# Designing a minibinder for a Pseudomonas DUF1311 domain-containing protein

The target is a DUF1311 domain-containing protein from Pseudomonas.

Target sequence: MMALSGFTNERIPIVYRKASLILCLSCLPFLSQAADYDIKKYCAKVSESVGGSAQIELGCRDLEADAKAEIPAKNASPKILKYCDQVAKSVGGSYQILGGCIDQELEAQAQLDK

Starting binder sequence: SKKKKILIFVMLIVQFILNINDDDDPPTIKALEIIIDAAKKLIKKNGDDSPDARQALELAEQELEKLKKKKKK

Here is the predicted structure of the unmutated complex.
């Protein structure tokens, strides 16, 4: 009687597959927490608030792009990113606000760790 | 100069933030504090004490203080 009891070892492969799914789920929430602000839209709104200015809009985009590029190197925790994303979104999604918020939270955390 | 343009631009962002929020919630106040602090650090770091930058920063701080007091009442 050849029982397919070899499939009882499915626990190990199934557990391995579930562990892989858990790792994928962890990556997905982390990637979803990554800021994805529309710099063009934000800077268009900034320019419109002062009557429309191409010089202001271009300057806004440059500052936002610079701030965006610096975010990964800050190594902010998921908790800091979640809080600072909320702050940045309150003004329509700004990388300058996000980056400044992260810097302040990192400074405060360093003071608490002393 | 390039430094003056950056500082004036920062103060225009402050005016933009004030114009889009009718609700004085904590995230909006925090965003204003962040921009004002960045402007102060830029002035201190570069030693640029132009009358325009000083006036813009003072106005932004007055608006922030008004929002904080309004929320407290």

All structures here are computed, and every outcome reflects a predicted interface score rather than a measured affinity.

## The two binder helices

The first design makes the binder replacements Leu12Tyr, Ile17Asn, Thr28Ser and Ile35Met, and is level by the score with the starting binder, which remains the reference. In helix 1, Tyr12 lies against target Val50 and Ile56, whereas leucine had no steady partner, and Asn17 grazes target Val91. In helix 2, Ser28 and Met35 repeat their predecessors' contacts. The pose shifts, with no net benefit from the added packing.

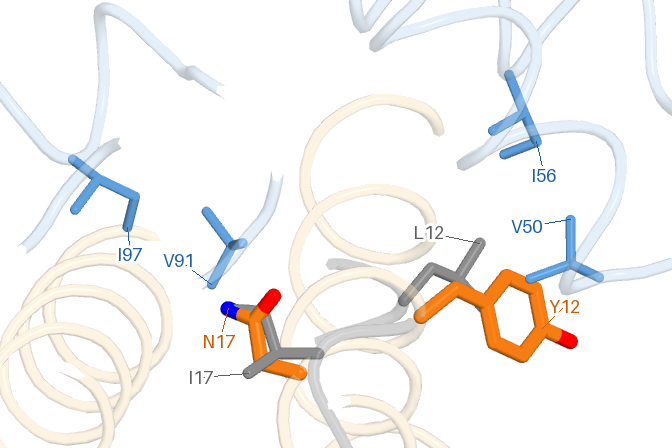
Leu12Tyr and Ile17Asn near target Val50, Ile56, Val91 and Ile97, with old side chains gray, new ones orange and target residues blue. Each close-up shows one of several predicted models, with close polar atoms joined by dashes; the description keeps to bonds found in a majority of the models.

Phe9Tyr, Ala31Tyr and Ile34Leu together give a poorer predicted binder, and the reference stays. Phe9 had no steady contact, but Ala31 and Ile34 both met target Ile97, and Ile34 also covered target Gly100 and Cys101. The new complex cannot be placed reliably. Tyrosine may be too bulky for the space alanine occupied.

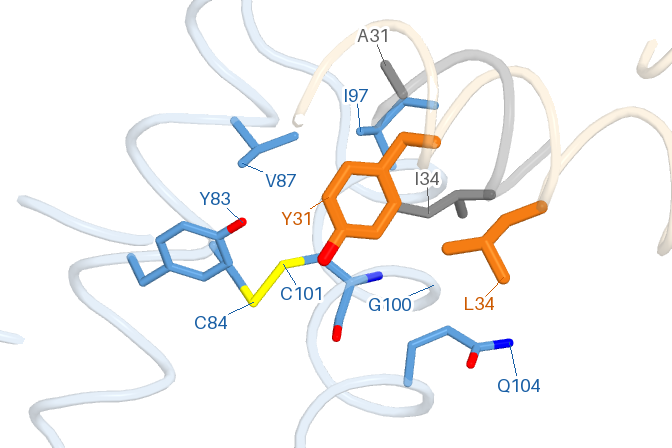
Ala31Tyr and Ile34Leu with target Val87, Ile97, Gly100 and Cys101.

The pair Pro27Phe and Lys30Arg is predicted to improve binding, and this design becomes the reference. Like proline, Phe27 makes a backbone hydrogen bond to target Ser90, but it also rests against target Tyr83, Gln86 and Val87, a surface that plausibly suits a broad, nonpolar ring. Arg30 keeps lysine's contact with target Val87 but not its hydrogen bond to target Gln104. The pose shifts, bringing binder Ile8, Leu12 and Gln15 onto target Ile56, Val46 and Ser49, respectively. The gain may thus involve both helices and cannot be assigned to either replacement alone.

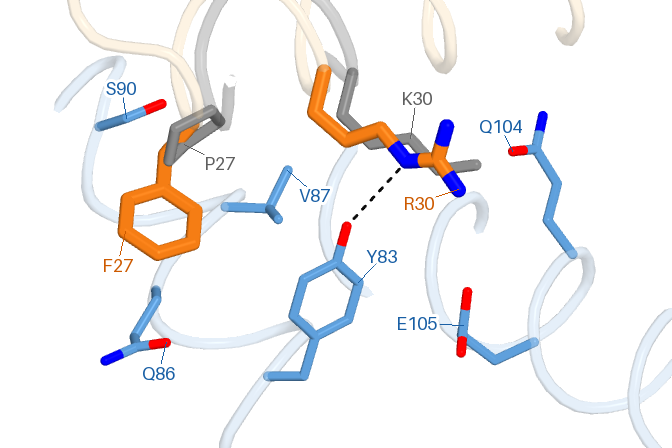
Pro27Phe and Lys30Arg with target Tyr83, Gln86, Val87, Ser90 and Gln104.

## The middle of helix 1 and the face of helix 2

With Phe9Leu, Leu12Arg and Phe16Asp, predicted binding is essentially unchanged, so the reference is kept. Phe9 had met target Gln96, Leu12 target Val46, and Phe16 target Tyr42, Val46 and Val91. None of the new residues holds a steady contact, and binder Ile8 and Gln15 also lose packing as the pose shifts. Charged groups suit such a nonpolar surface poorly, so the contacts leave the tie unexplained.

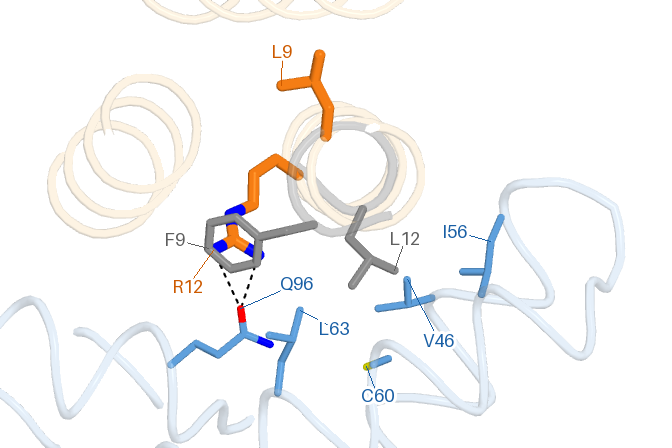
Leu12Arg and Phe9Leu with target Val46, Leu63 and Gln96.

A design carrying Gln15Gly, Phe27Ile and Ile34Met is far inferior by the score and is set aside. No dependable pose emerges. Glycine removes the side chain that met target Ser49 and Val50, and tends to destabilize helices. Isoleucine removes the ring beside target Tyr83, while methionine puts a longer, flexible chain where Ile34 covered target Gly100 and Cys101. Any of these could contribute.

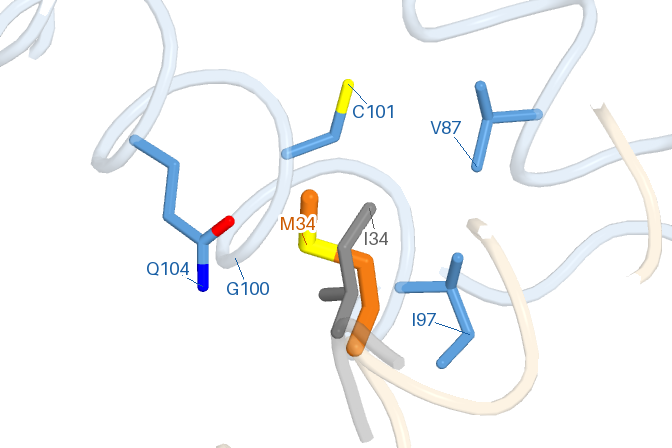
Ile34Met with target Ile97, Gly100 and Cys101.

Combining Phe9Leu, Gln15Lys and Ala31Glu is predicted to impair binding severely, and the reference stands. The binder's placement is uncertain. Leu9 has already appeared in a neutral design, so suspicion falls on the new charges: lysine where Gln15 met target Ser49 and Val50, and glutamate where Ala31 met target Ile97. Burying a charge against a nonpolar side chain costs hydration and offers little in return.

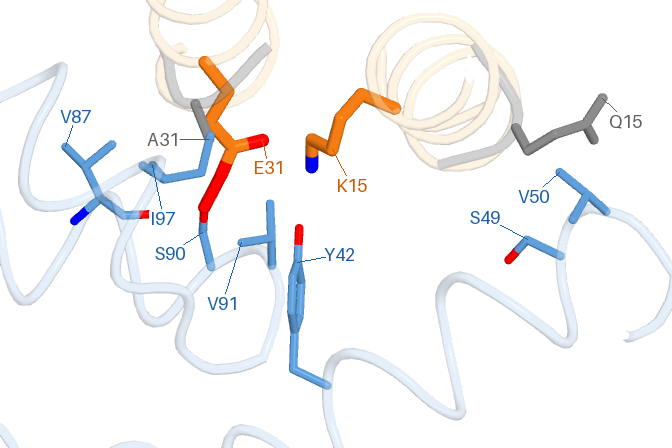
Ala31Glu and Gln15Lys with target Ser49, Val50, Val91 and Ile97.

Phe9Val, Phe16Leu and Asp25Leu yield a comparable predicted binder, which is not adopted. Val9 only brushes target Leu63 and Gln96, Leu16 keeps target Val91 but gives up Tyr42 and Val46, and loop residue 25 loses its faint contact with target Ser90. Meanwhile, binder Ile8 reaches target Leu63 and binder Met11 reaches target Ile56, perhaps compensating for the missing rings.

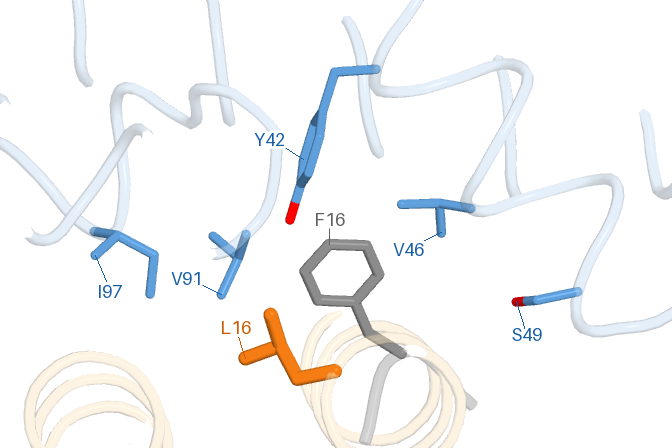
Phe16Leu with target Tyr42, Val46 and Val91.

The set Gln15His, Phe16Leu, Arg30Trp and Ile34Tyr makes a much poorer predicted binder, leaving the reference in place. There is no trustworthy pose to inspect. Leu16 was tolerated in the preceding design, but the other replacements introduce rigid rings against target Ser49 and Val50 (position 15), Val87 (position 30), and Gly100 and Cys101 (position 34). Crowding is a reasonable guess.

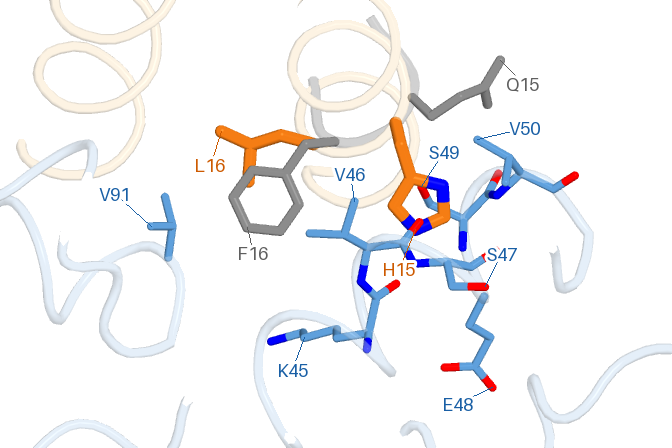
Gln15His and Phe16Leu, superimposed on the reference pose, with target Val46, Ser49, Val50 and Val91.

Phe9Leu, Leu12Ile, Gln15Leu and Lys41Gln come out about even by the score and are not retained. Ile12 adds target Cys60 to the existing Val46 contact, and Leu15 meets target Ser49 and Val50 as glutamine did, suggesting that this position needs no polar group. Against that, Leu9 only skims target Leu63 and Gln96, Gln41 loses a marginal contact with target Glu107, and binder Ile8 leaves target Ile56.

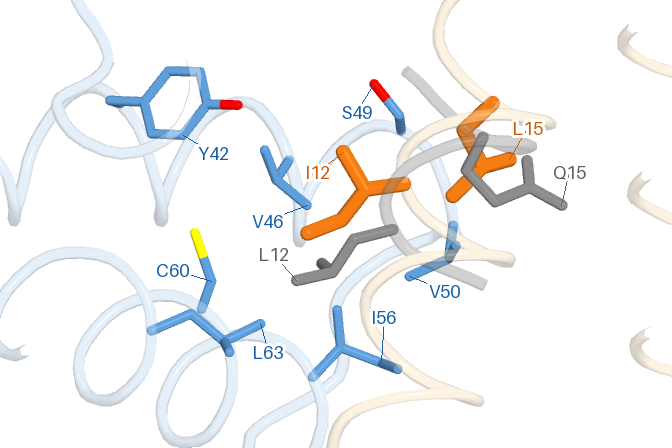
Leu12Ile and Gln15Leu with target Val46, Ser49, Val50 and Cys60.

## Around target Val87, Ser90 and Gly100

Thr28Val, Arg30Lys and Ile34Arg are predicted to impair binding greatly, and the reference holds. The design finds no convincing pose. Thr28 bonded to target Ser90 through the backbone, which valine could also do, and lysine already lay against target Val87 in the starting binder. Arg34 is the likeliest problem, since it puts a long, charged chain at the close contact with target Gly100 and Cys101.

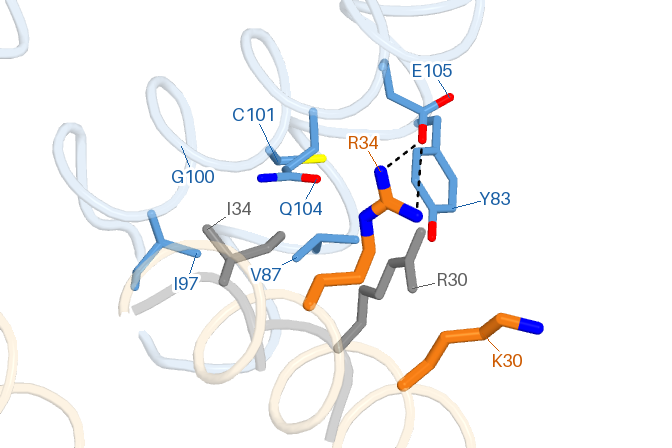
Ile34Arg and Arg30Lys with target Val87, Gly100, Cys101 and Gln104.

Next come Ile8Trp, Phe16Trp, Arg30Phe and Ile35Gln, a combination markedly inferior by the score and therefore dropped. Its pose is unresolved. The tryptophans add bulk where Ile8 met target Ile56 and Gly59 and where Phe16 met target Tyr42, Val46 and Val91. Phe30 puts a ring beside target Val87, and Gln35 makes the contact with target Ile97 polar. These effects cannot be separated.

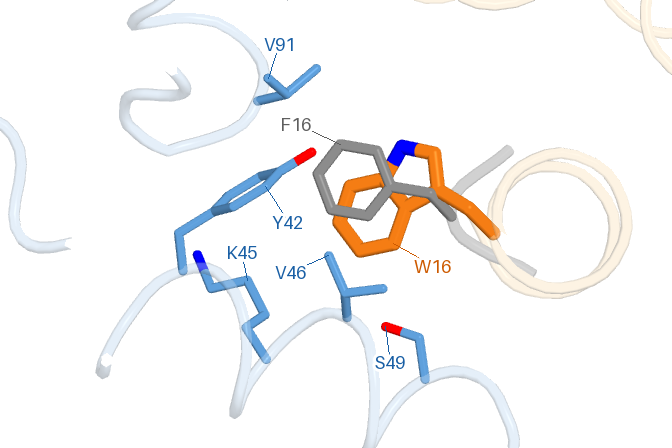
Phe16Trp with target Tyr42, Val46 and Val91.

Ile8Val, Phe16Leu and Phe27Val produce a poorer predicted binder, so the reference is unchanged. Val8 still meets target Ile56 and Gly59, but Leu16 merely grazes target Tyr42. Val27 contacts target Gln86, Val87 and Ser90 without reaching Tyr83, and the backbone hydrogen bonds from binder positions 27 and 28 to target Ser90 disappear. Since Leu16 was tolerated earlier, the loss may stem chiefly from removing the ring at 27.

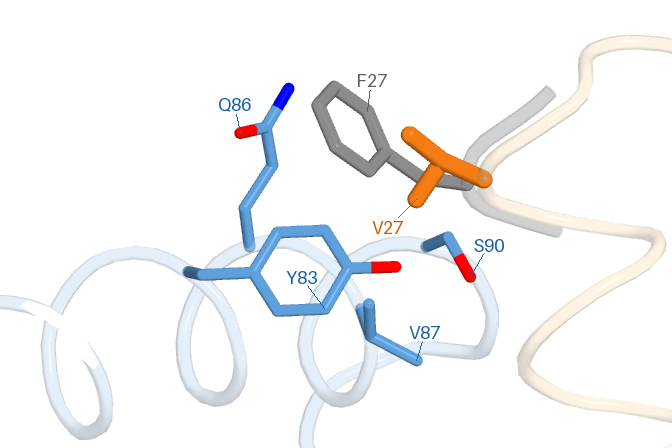
Phe27Val with target Tyr83, Gln86, Val87 and Ser90.

The design with Leu7Gln, Met11Ala, Gln15Met and Ile34Val is superior by the score and becomes the reference. Positions 7 and 11 had no steady contacts. Now Gln7 brushes target Gln55 and Ile56, while Ala11 meets target Val50 and makes a backbone hydrogen bond to target Ser49. Met15 extends across target Tyr42, Lys45, Val46 and Ser49, and Val34 adds target Ile97 to Gly100 and Cys101.

Elsewhere, binder Val14 gains target Ser49 and Val50, and target Tyr42 exchanges binder Phe16 for Leu12. Smaller side chains at 11 and 34 may let the helices settle closer while flexible methionine follows the surface, although no replacement is tested alone.

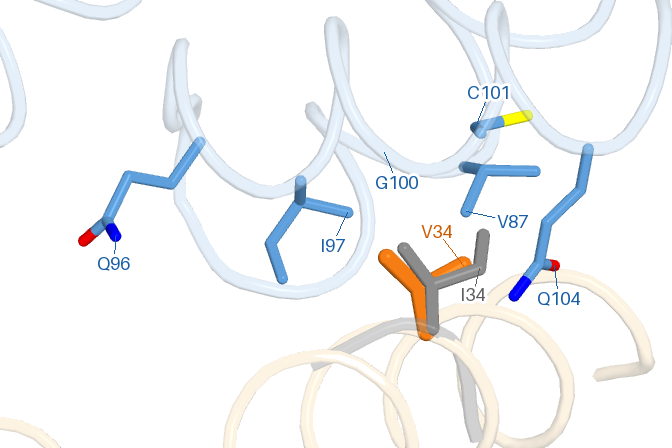
Ile34Val with target Ile97, Gly100 and Cys101.

## The core and rim of the interface

Gln7Asn, Phe16His and Ala31Tyr give a far poorer predicted binder and are not carried forward. Asn7 rests on target Ile56, which glutamine only brushed. His16 keeps target Val91 but loses Ile97. Tyr31 leans on target Val91, where alanine lightly touched Val87, Ser90, Val91 and Ile97, and binder Glu33 gains a backbone hydrogen bond to target Gln104. These contacts hardly explain so large a drop, though Tyr31 has now appeared in two unfavorable designs.

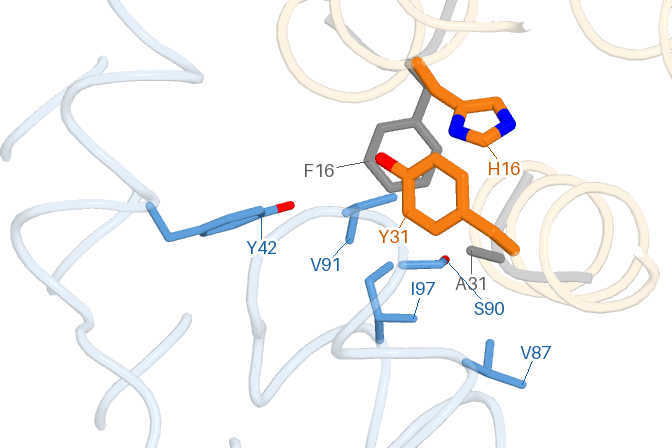
Ala31Tyr and Phe16His with target Val87, Ser90, Val91 and Ile97.

Lys5Ile, Asp25Tyr, Phe27Leu and Ala31Lys are predicted to impair binding sharply, and the reference remains. The complex is too uncertain for its contacts to be read. Lys5 and Asp25 only grazed target Leu63 and Ser90, respectively. More probable causes are the loss of the ring against target Tyr83 and the long, charged chain in alanine's snug site near target Val91 and Ile97.

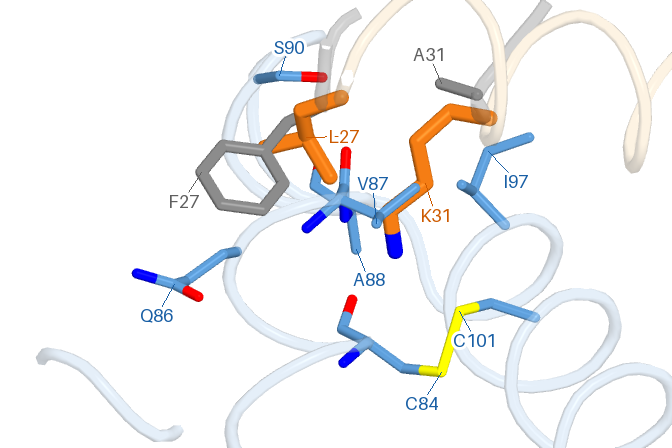
Ala31Lys and Phe27Leu, overlaid on the reference pose, with target Gln86, Val87, Ser90 and Ile97.

With Lys4Arg, Arg30Met and Val34Ala, the design is greatly inferior by the score and is discarded. No reliable pose results. Arginine conserves the charge of Lys4, which lay against target Gln55. Methionine, however, cannot reproduce the side-chain hydrogen bonding available to Arg30, which in this reference reaches target Gln104. Alanine may also be too small to cover target Ile97, Gly100 and Cys101.

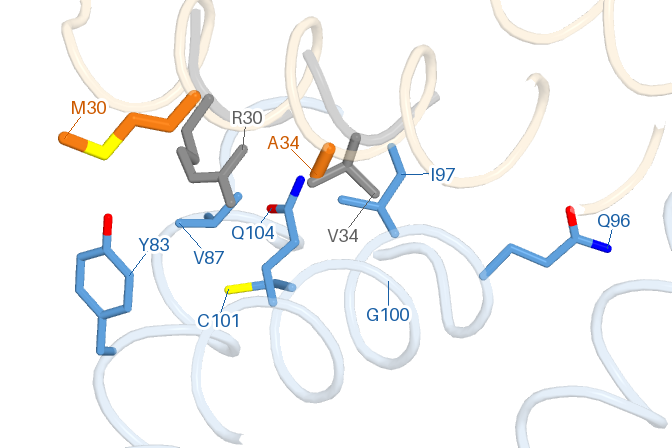
Val34Ala and Arg30Met with target Val87, Ile97, Gly100, Cys101 and Gln104.

Ile8Asn, Asn19Asp and Arg30Lys leave predicted binding about the same, and the reference is retained. Lys30 preserves both the packing with target Val87 and the hydrogen bond to target Gln104. Asn8 abandons isoleucine's contacts with target Ile56, Gly59, Cys60 and Leu63, and position 19 trades a light touch on target Lys45 for one on Ser49. Binder Ile20 gains target Val91, while binder Val14 loses target Ser49. Why the lost packing costs so little is unclear.

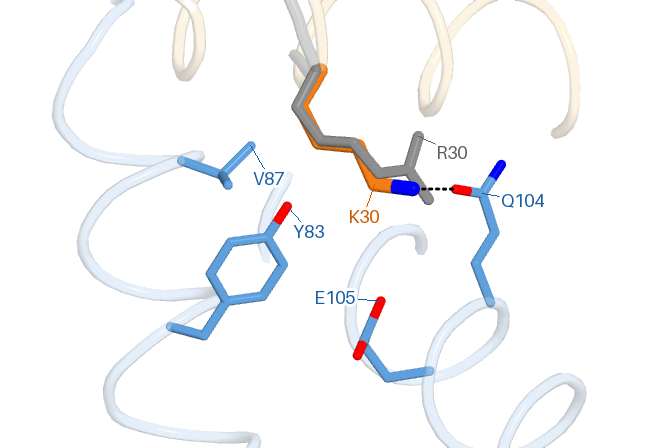
Arg30Lys with target Val87, Gln104 and Glu105.

Leu12Phe, Thr28Lys and Asp37Asn make a far better predicted binder, which becomes the reference. Phe12 keeps leucine's contacts with target Tyr42 and Val46 and extends to Cys60 and Gln96, plausibly filling a hollow that leucine only partly occupied. Lys28 retains the backbone hydrogen bond to target Ser90 and adds packing there. Asn37 only grazes target Gln104, to which aspartate was hydrogen bonded. Binder Ala31 settles onto target Val91, while binder Lys4 and Val14 lose target Gln55 and Ser49, respectively. The ring is an attractive explanation, but the credit belongs to the combination.

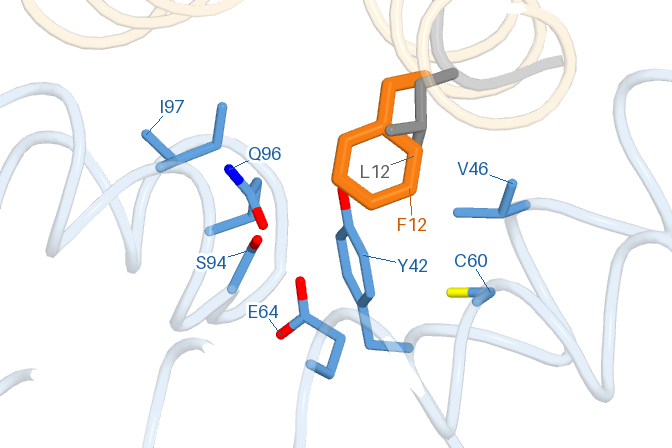
Leu12Phe with target Tyr42, Val46, Cys60 and Gln96.

## The whole interface

This last design is the best overall and is far superior to the starting binder by the score, with a confidently modelled interface.

Final binder sequence: SKKKKIQIFVAFIVMFILNINDDDDPFKIRALEVIINAAKKLIKKNGDDSPDARQALELAEQELEKLKKKKKK

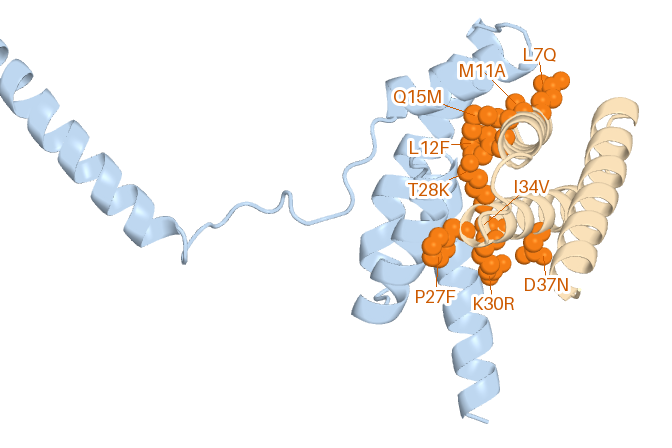
The final complex, with the target pale blue, the binder pale orange and side chains that differ from the start as orange spheres.

The predictions favor a largely nonpolar face spanning both binder helices. On helix 1, they favor phenylalanine at 12 between target Tyr42, Val46, Cys60 and Gln96, a small residue at 11 against target Val50, and methionine at 15 along target Tyr42, Lys45, Val46 and Ser49. Binder Ile8, Phe9 and Phe16 add packing but appear more replaceable.

On helix 2, they favor phenylalanine at 27 against target Tyr83, Gln86 and Val87, with backbone hydrogen bonds from positions 27 and 28 to target Ser90. Position 30 suits arginine or lysine, which can lie along target Val87 and bond to Gln104, and the final Arg30 also forms a salt bridge with target Glu105. Alanine suits 31, and a beta-branched valine or isoleucine suits 34, over target Gly100 and Cys101.

The predictions argue against bulk or charge at 31, other shapes at 34, aliphatic replacements for Phe27, and nonpolar or aromatic residues at 30. Each of these preferences is inferred from replacements made in groups.